Interviewer: What surface of the target does the binder cover?

Designer: The target is the small subunit of assimilatory nitrite reductase (NAD(P)H) from Pseudomonadota. The binder, a nanobody, covers a patch of strands bordered by loops and short helical stretches.

Interviewer: Here is the target sequence: MKDWTAVCSLDELPRLGARRVARARGMPVALFRTGDDRVFALLDRCPHKGGPLSQGIVYGDGVACPLHNQTISLADGHARAPDEGCTPTFACKLEDGRVWLDAEELAAKALDLQAPVAGPCAKAQA

And the starting nanobody: QVQLVESGGGSVQAGGSLRLSCAASGNTDILAAMGWFRQAPGKEREGVAALATGGGSTYYADSVKGRFTVSLDNAKNTVYLQMNSLKPEDTALYYCAAKRVDIEPHLHEAIFYQYWGQGTQVTVSA

Predicted complex (target, then binder):
Amino acid sequence: MKDWTAVCSLDELPRLGARRVARARGMPVALFRTGDDRVFALLDRCPHKGGPLSQGIVYGDGVACPLHNQTISLADGHARAPDEGCTPTFACKLEDGRVWLDAEELAAKALDLQAPVAGPCAKAQA
Amino acid sequence: QVQLVESGGGSVQAGGSLRLSCAASGNTDILAAMGWFRQAPGKEREGVAALATGGGSTYYADSVKGRFTVSLDNAKNTVYLQMNSLKPEDTALYYCAAKRVDIEPHLHEAIFYQYWGQGTQVTVSA
Repeated sequence: MKDWTAVCSLDELPRLGARRVARARGMPVALFRTGDDRVFALLDRCPHKGGPLSQGIVYGDGVACPLHNQTISLADGHARAPDEGCTPTFACKLEDGRVWLDAEELAAKALDLQAPVAGPCAKAQA
Repeated sequence: QVQLVESGGGSVQAGGSLRLSCAASGNTDILAAMGWFRQAPGKEREGVAALATGGGSTYYADSVKGRFTVSLDNAKNTVYLQMNSLKPEDTALYYCAAKRVDIEPHLHEAIFYQYWGQGTQVTVSA
């Protein structure tokens, strides 16, 4: 059973927008809300030059990086072709009007500051 | 497992001061914010003062601004509430609380705190 941490109410997350979620250690998590009220979470770092994805433009199921307009898929964190790179995702759910993140991932995932990685990402399973 | 233990409560005359302490133990490295809530008889629990453990963000309820100061001693994993110029309206059971993530400006919302102390009573006489 996953250990879930409540982060905010859905109403506090702007539609077609994002909020930055601070952790005790590691880079912040960008929490996104789509136009049809799906929620997603990525490390708040664009794979190209490290720009904060939480400041990007959300449209459809992606976010455009604020620095170079590279589009990152919200579901898997991969850059849209022809661009390459990926950013870590965080398990996220909407339940009882609240947005939840996986507490184990918050504690352990993507804690080290690393240069963005250009190049092919591991494929997510469909 | 995080445990929070409050101390420093008691009775004081209006205009007096008290200093509350909350010692955190266990897996405290996962805590992104800590703070103080209070509940007077017949009222809902309200946020009093809180801070992000990494620095940069603080919250004070309007009713305590200028009178109360929250601070953190990272070496002792202890958060303090210095309460000056106390009023009878400050009479309440004061709780220490901690949470795993911090999303600005939501330090004041009890529903997002996962760890709670048992409370320490503060009574302010006219």

How should I read the positions and results?

Designer: Numbering runs sequentially along each chain, with no antibody scheme. All structures and outcomes here come from computation, and none from measurement. Each step is compared with the parent sequence, the best design so far.

Interviewer: We begin with D102Y, in the binder's CDR3 loop. What happens?

Designer: It ranks much higher and becomes the parent sequence. The starting design has no reliable modelled placement, whereas Y102 forms a backbone-to-backbone hydrogen bond with target A22 and rests against that residue. An aromatic ring probably suits this small nonpolar neighbor better than a charged carboxylate does.

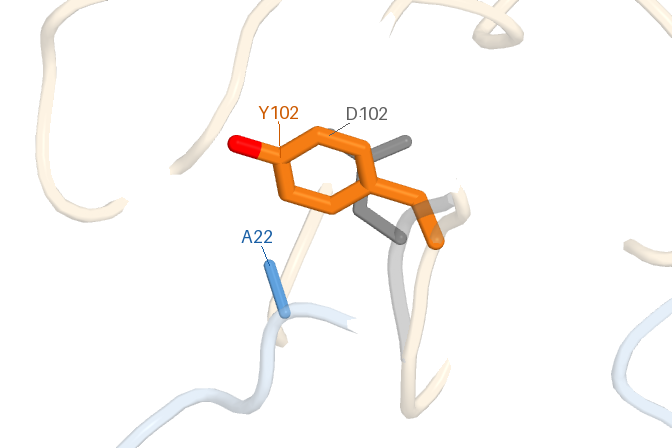
D102Y beside target A22, with the old side chain in gray, the new one in orange and target residues in blue. The close-ups each come from a single predicted structure, whose polar contacts are dashed; the text goes by what most predictions agree on, which may be fewer bonds.

Interviewer: What about D29S, in CDR1?

Designer: Predicted binding is essentially unchanged, so the parent sequence stays. Aspartate and serine both only graze target A24 and R25, which suggests the negative charge contributes little.

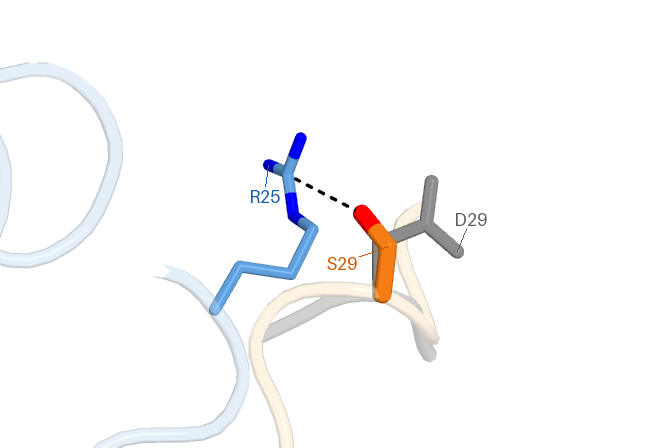
D29S, shown with target R25.

Interviewer: And L31N, in the same loop?

Designer: That ranks lower and is dropped. Either side chain just brushes target A24, and binder D29 even gains a salt bridge with target R25. The contacts don't explain the decline, though leucine may help hold the loop in shape.

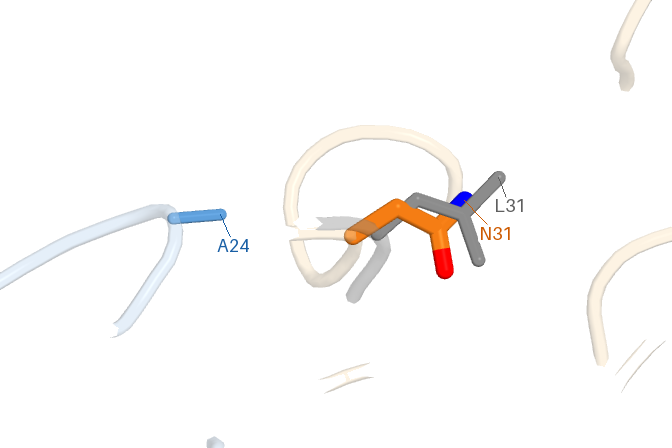
L31N, shown with target A24.

Interviewer: How does I103L, in CDR3, fare?

Designer: It is predicted to bind more tightly and joins the parent sequence. Isoleucine touches target C8, R19 and V21, while leucine lies against V7, C8, E12 and R19. Binder E104 gains a backbone hydrogen bond with target R20 and contact with A22, although binder R100 loses touch with target T5. Leucine branches farther from the backbone, which may let the loop settle closer to the target's strand.

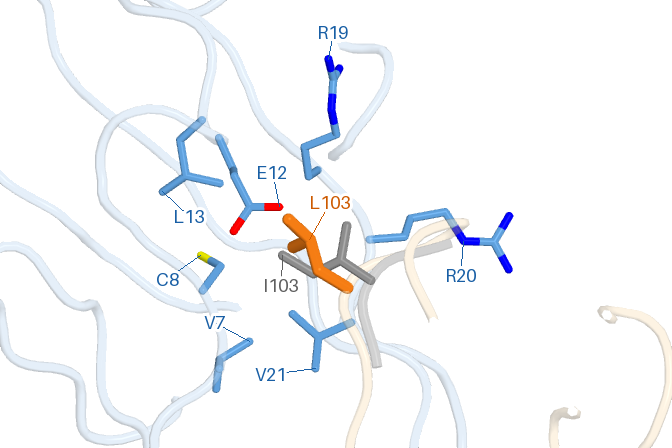
I103L among target V7, C8, E12, L13, R19, R20 and V21.

Interviewer: What does Q114D do, toward the end of CDR3?

Designer: Predicted binding is stronger, and the change is carried forward. Both residues hydrogen-bond to target T5, and binder V101 loses contact with target V7. With no new contact to point to, the reason is uncertain, but a short, charged acceptor may suit the threonine better.

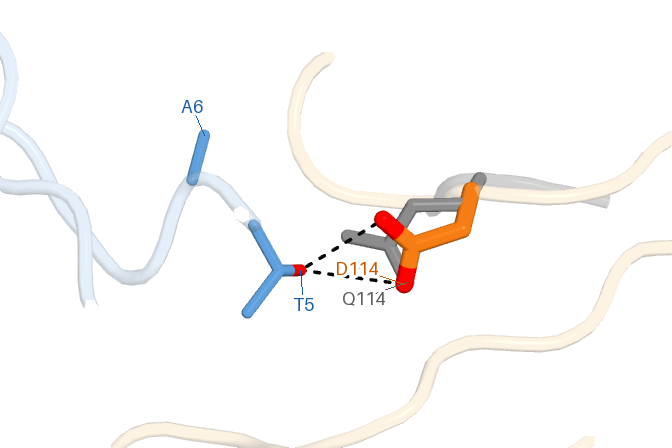
Q114D, shown with target T5 and A6.

Interviewer: How about D29V?

Designer: It ranks about level with the parent sequence and isn't adopted. Valine skims target A24 and R25 as aspartate does, and a new contact between binder A32 and target A24 brings no evident benefit. Position 29 seems to tolerate acidic, polar and nonpolar residues alike.

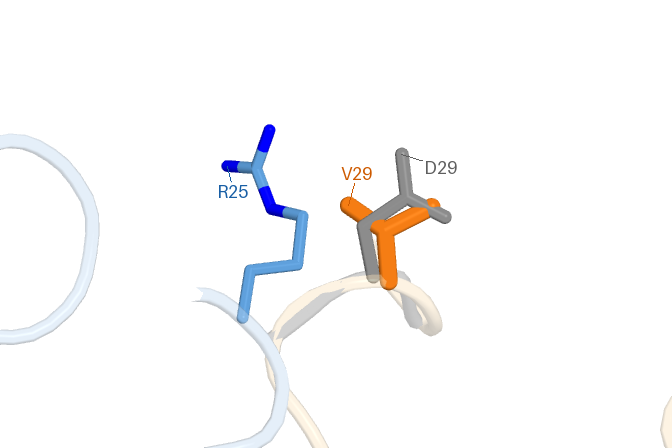
D29V, shown with target R25.

Interviewer: And its neighbor, with I30M?

Designer: Predicted binding stays about the same, as does the parent sequence. Isoleucine has glancing contact with target A24 and A107, and methionine with A24 alone. This position appears to lie on the fringe of the interface.

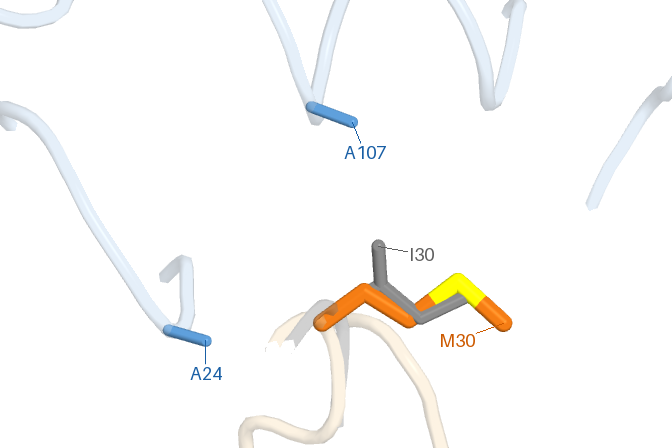
I30M, shown with target A24 and A107.

Interviewer: What comes of Y102L?

Designer: It is predicted to bind more weakly, so tyrosine stays. Leucine keeps the backbone hydrogen bond with target A22 but no longer nestles against it. Binder V101 trades target R23 for T5 and V7, binder L103 loses target E12, and binder E104 loses its backbone bond with target R20, while binder H106 picks up target C8. The ring may help position the whole loop.

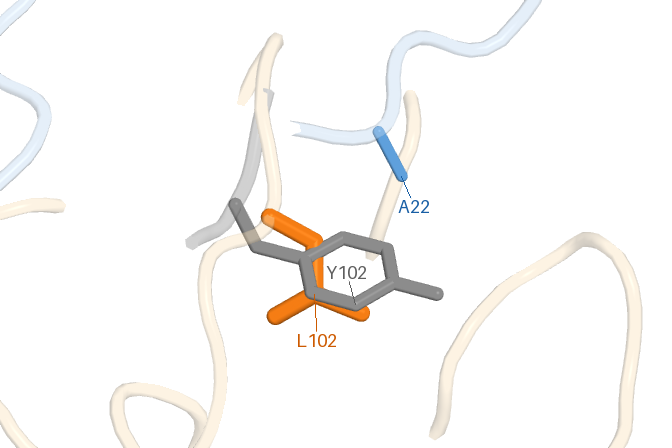
Y102L, shown with target A22.

Interviewer: What is the result of L103T?

Designer: It ranks far lower and is discarded. Threonine still touches target R19 and adds hydrogen bonds to it and to the R20 backbone, but gives up leucine's contacts with V7, C8 and E12. Binder H106 now leans on target E12, while binder E104 loses its backbone bond and salt bridge with target R20 and its contact with A22. The new polar bonds apparently cannot replace a snug nonpolar fit.

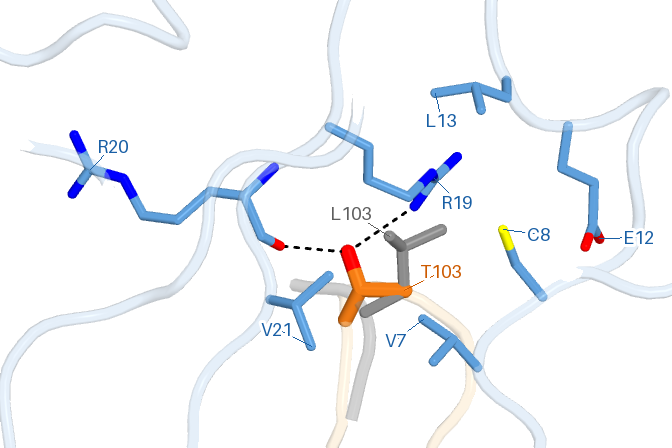
L103T among target V7, C8, E12, L13, R19, R20 and V21.

Interviewer: What about R100L, also in CDR3?

Designer: Predicted binding is weaker, and arginine is retained. Arginine forms a salt bridge with target D3 and lies against target A103. Leucine touches A103 and T5 but cannot pair with the acid. Binder A32 and V101 also lose target R23, and binder L103 loses target V7. New contacts from binder D29 to target R25 and from binder D114 to target K2, including a salt bridge, don't compensate.

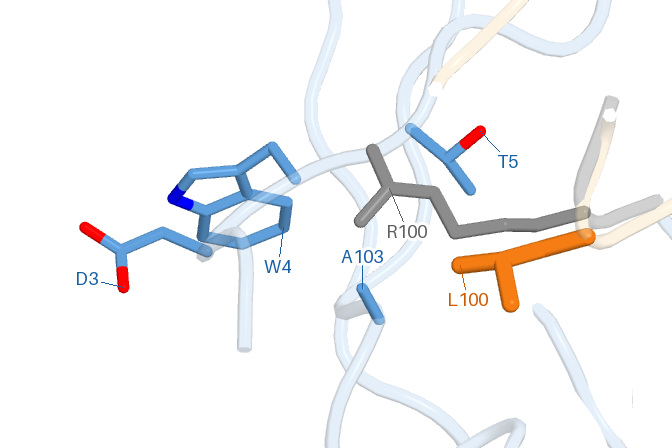
R100L, shown with target D3, W4, T5 and A103.

Interviewer: And R100Y?

Designer: That is predicted to bind much more weakly and is set aside. Like leucine, tyrosine contacts target T5 and A103 and forfeits the salt bridge with D3. Both results suggest that the positive charge matters, though the contacts don't show why tyrosine costs more.

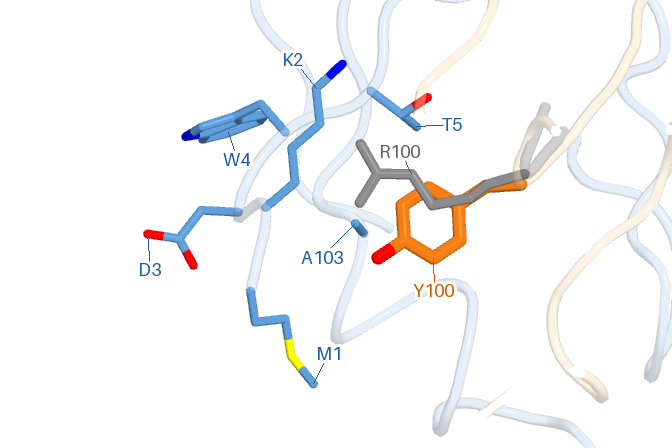
R100Y, shown with target M1, K2, D3, W4, T5 and A103.

Interviewer: How does V101I turn out?

Designer: It ranks far below the parent sequence, which keeps valine. Valine sits against target V21, R23 and L106. Isoleucine retains those and adds V7 and A22, while binder A32 gains target A24. More contacts need not mean a better fit: the extra carbon may crowd a space that valine already fills.

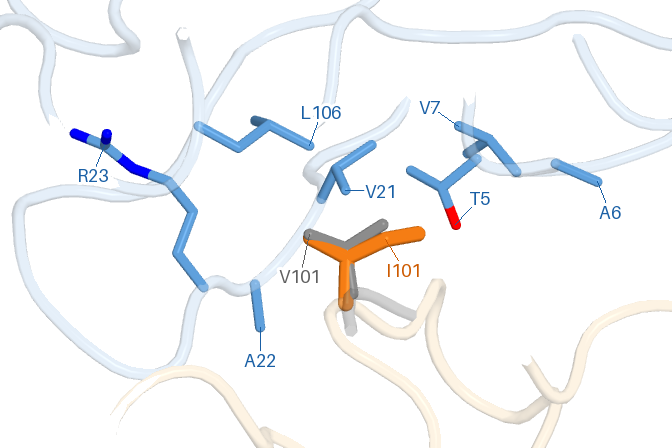
V101I among target T5, A6, V7, V21, A22, R23 and L106.

Interviewer: What happens with D114G?

Designer: Predicted binding weakens, so aspartate remains. The hydrogen bond to target T5 disappears, leaving glycine without a lasting partner, and binder L103 loses target V7. Since glutamine and aspartate both make that bond, it plausibly helps secure this end of CDR3.

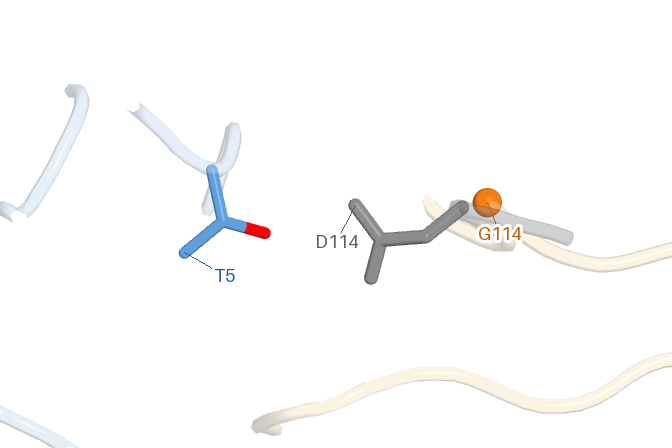
D114G, shown with target T5.

Interviewer: What about L103Y?

Designer: Predicted binding is much weaker, and leucine stays. Tyrosine touches and hydrogen-bonds to target R19 but loses V7, C8 and E12. Binder E104 gives up its backbone bond and salt bridge with target R20, and binder V101 loses target R23, though binder H106 gains target C8. Taken with threonine and isoleucine, this suggests a site suited to a medium-sized aliphatic side chain, particularly one shaped like leucine.

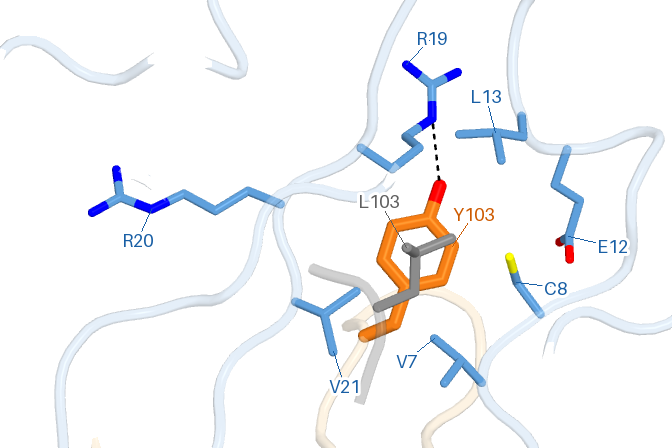
L103Y among target V7, C8, E12, L13, R19, R20 and V21.

Interviewer: And Y102Q?

Designer: It ranks lower and isn't kept. Glutamine preserves the backbone bond with target A22 but loses tyrosine's close fit against it. Binder V101 again shifts from target R23 to T5 and V7, and binder L103 loses target V7 and E12. With polar and aliphatic replacements both falling short, the ring itself seems to matter.

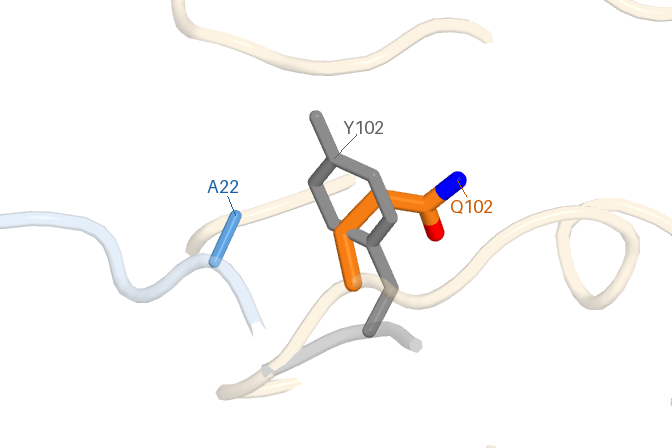
Y102Q, shown with target A22.

Interviewer: What does A32S do in CDR1?

Designer: The design is predicted to bind more weakly, so alanine is kept. Alanine rests on target R23. Serine touches both R23 and A24, but binder L103 loses target E12. The hydroxyl gains no hydrogen bond with the target, so it may be costly to bury there.

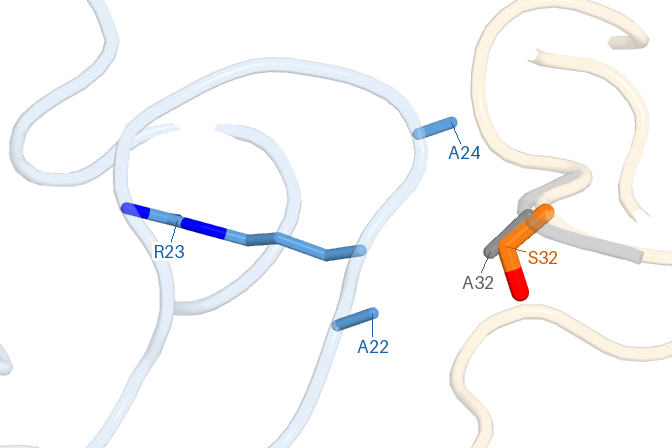
A32S, shown with target A22, R23 and A24.

Interviewer: How does K99R, at the start of CDR3, compare?

Designer: It ranks higher and enters the parent sequence. Lysine has no consistent contact with the target, whereas arginine hydrogen-bonds to the backbone of target V7. The charge is the same, so the gain probably comes from the guanidinium group's reach and extra hydrogen-bond donors.

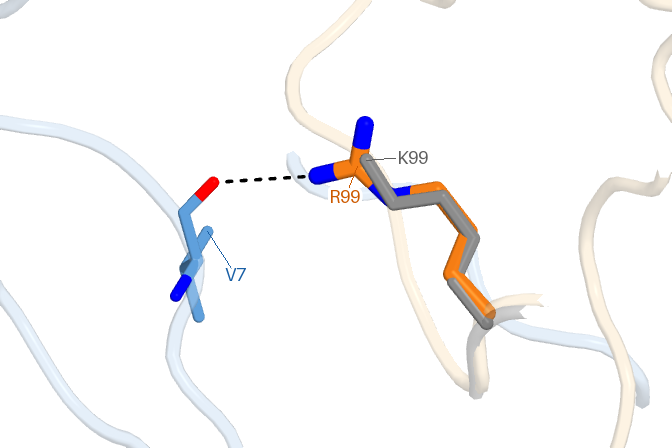
K99R, shown with target V7.

Interviewer: And E109L, farther along CDR3?

Designer: Predicted binding is weaker, so glutamate stays. Binder E109 sits near target E12, another negative charge, and leucine removes that pairing without making a stable contact of its own. Relieving repulsion would be expected to help, so the contacts leave this result unexplained.

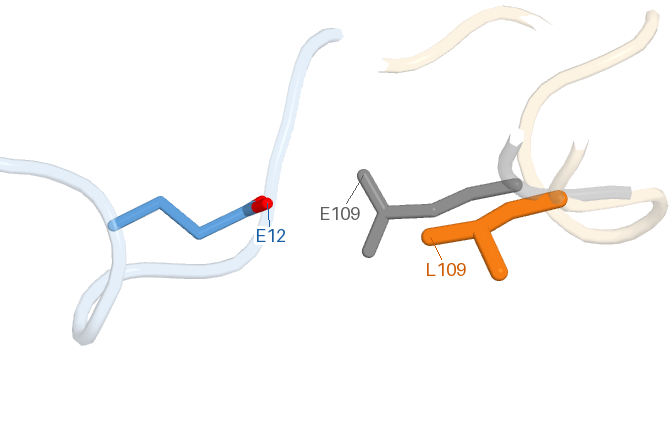
E109L, shown with target E12.

Interviewer: Which design comes out best overall?

Designer: The one carrying K99R+D102Y+I103L+Q114D. It ranks far above the start, and its interface is predicted with confidence.

Its sequence is: QVQLVESGGGSVQAGGSLRLSCAASGNTDILAAMGWFRQAPGKEREGVAALATGGGSTYYADSVKGRFTVSLDNAKNTVYLQMNSLKPEDTALYYCAARRVYLEPHLHEAIFYDYWGQGTQVTVSA

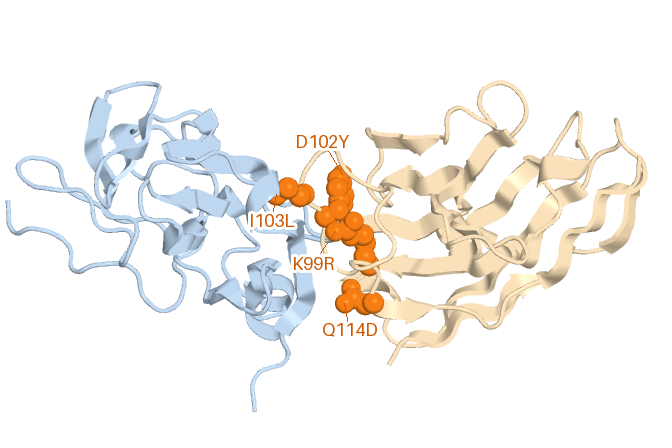
The whole final complex, with the target in pale blue, the binder in pale orange and side chains that differ from the start as orange spheres.

Interviewer: So what does this target want from a binder?

Designer: The predictions favor an interface carried by CDR3, lying along the target strand from R19 into the loop at A22. At its center, they favor a compact valine at binder 101 against target V21, R23 and L106, a tyrosine at 102 over target A22, and a leucine at 103 against target V7, C8, E12 and R19. Binder E104 adds backbone bonding and a salt bridge with target R20.

Around that center, they favor arginine at binder 99 for the target V7 backbone, arginine at 100 for target D3, and aspartate at 114 for target T5. Binder H106 bonds to target E12, binder I111 rests on target R98, and binder F112 covers target A6 through C8 and R98, although no step tests these residues or E104 directly.

In CDR1, positions 29 and 30 tolerate the changes tried, while leucine at 31 and alanine at 32 are favored over polar replacements. The predictions argue against enlarging binder 101, removing the ring at 102, putting a small polar or bulky aromatic residue at 103, losing the charge at 100 or the hydrogen bond at 114, and swapping E109 for leucine merely because it sits near a like charge.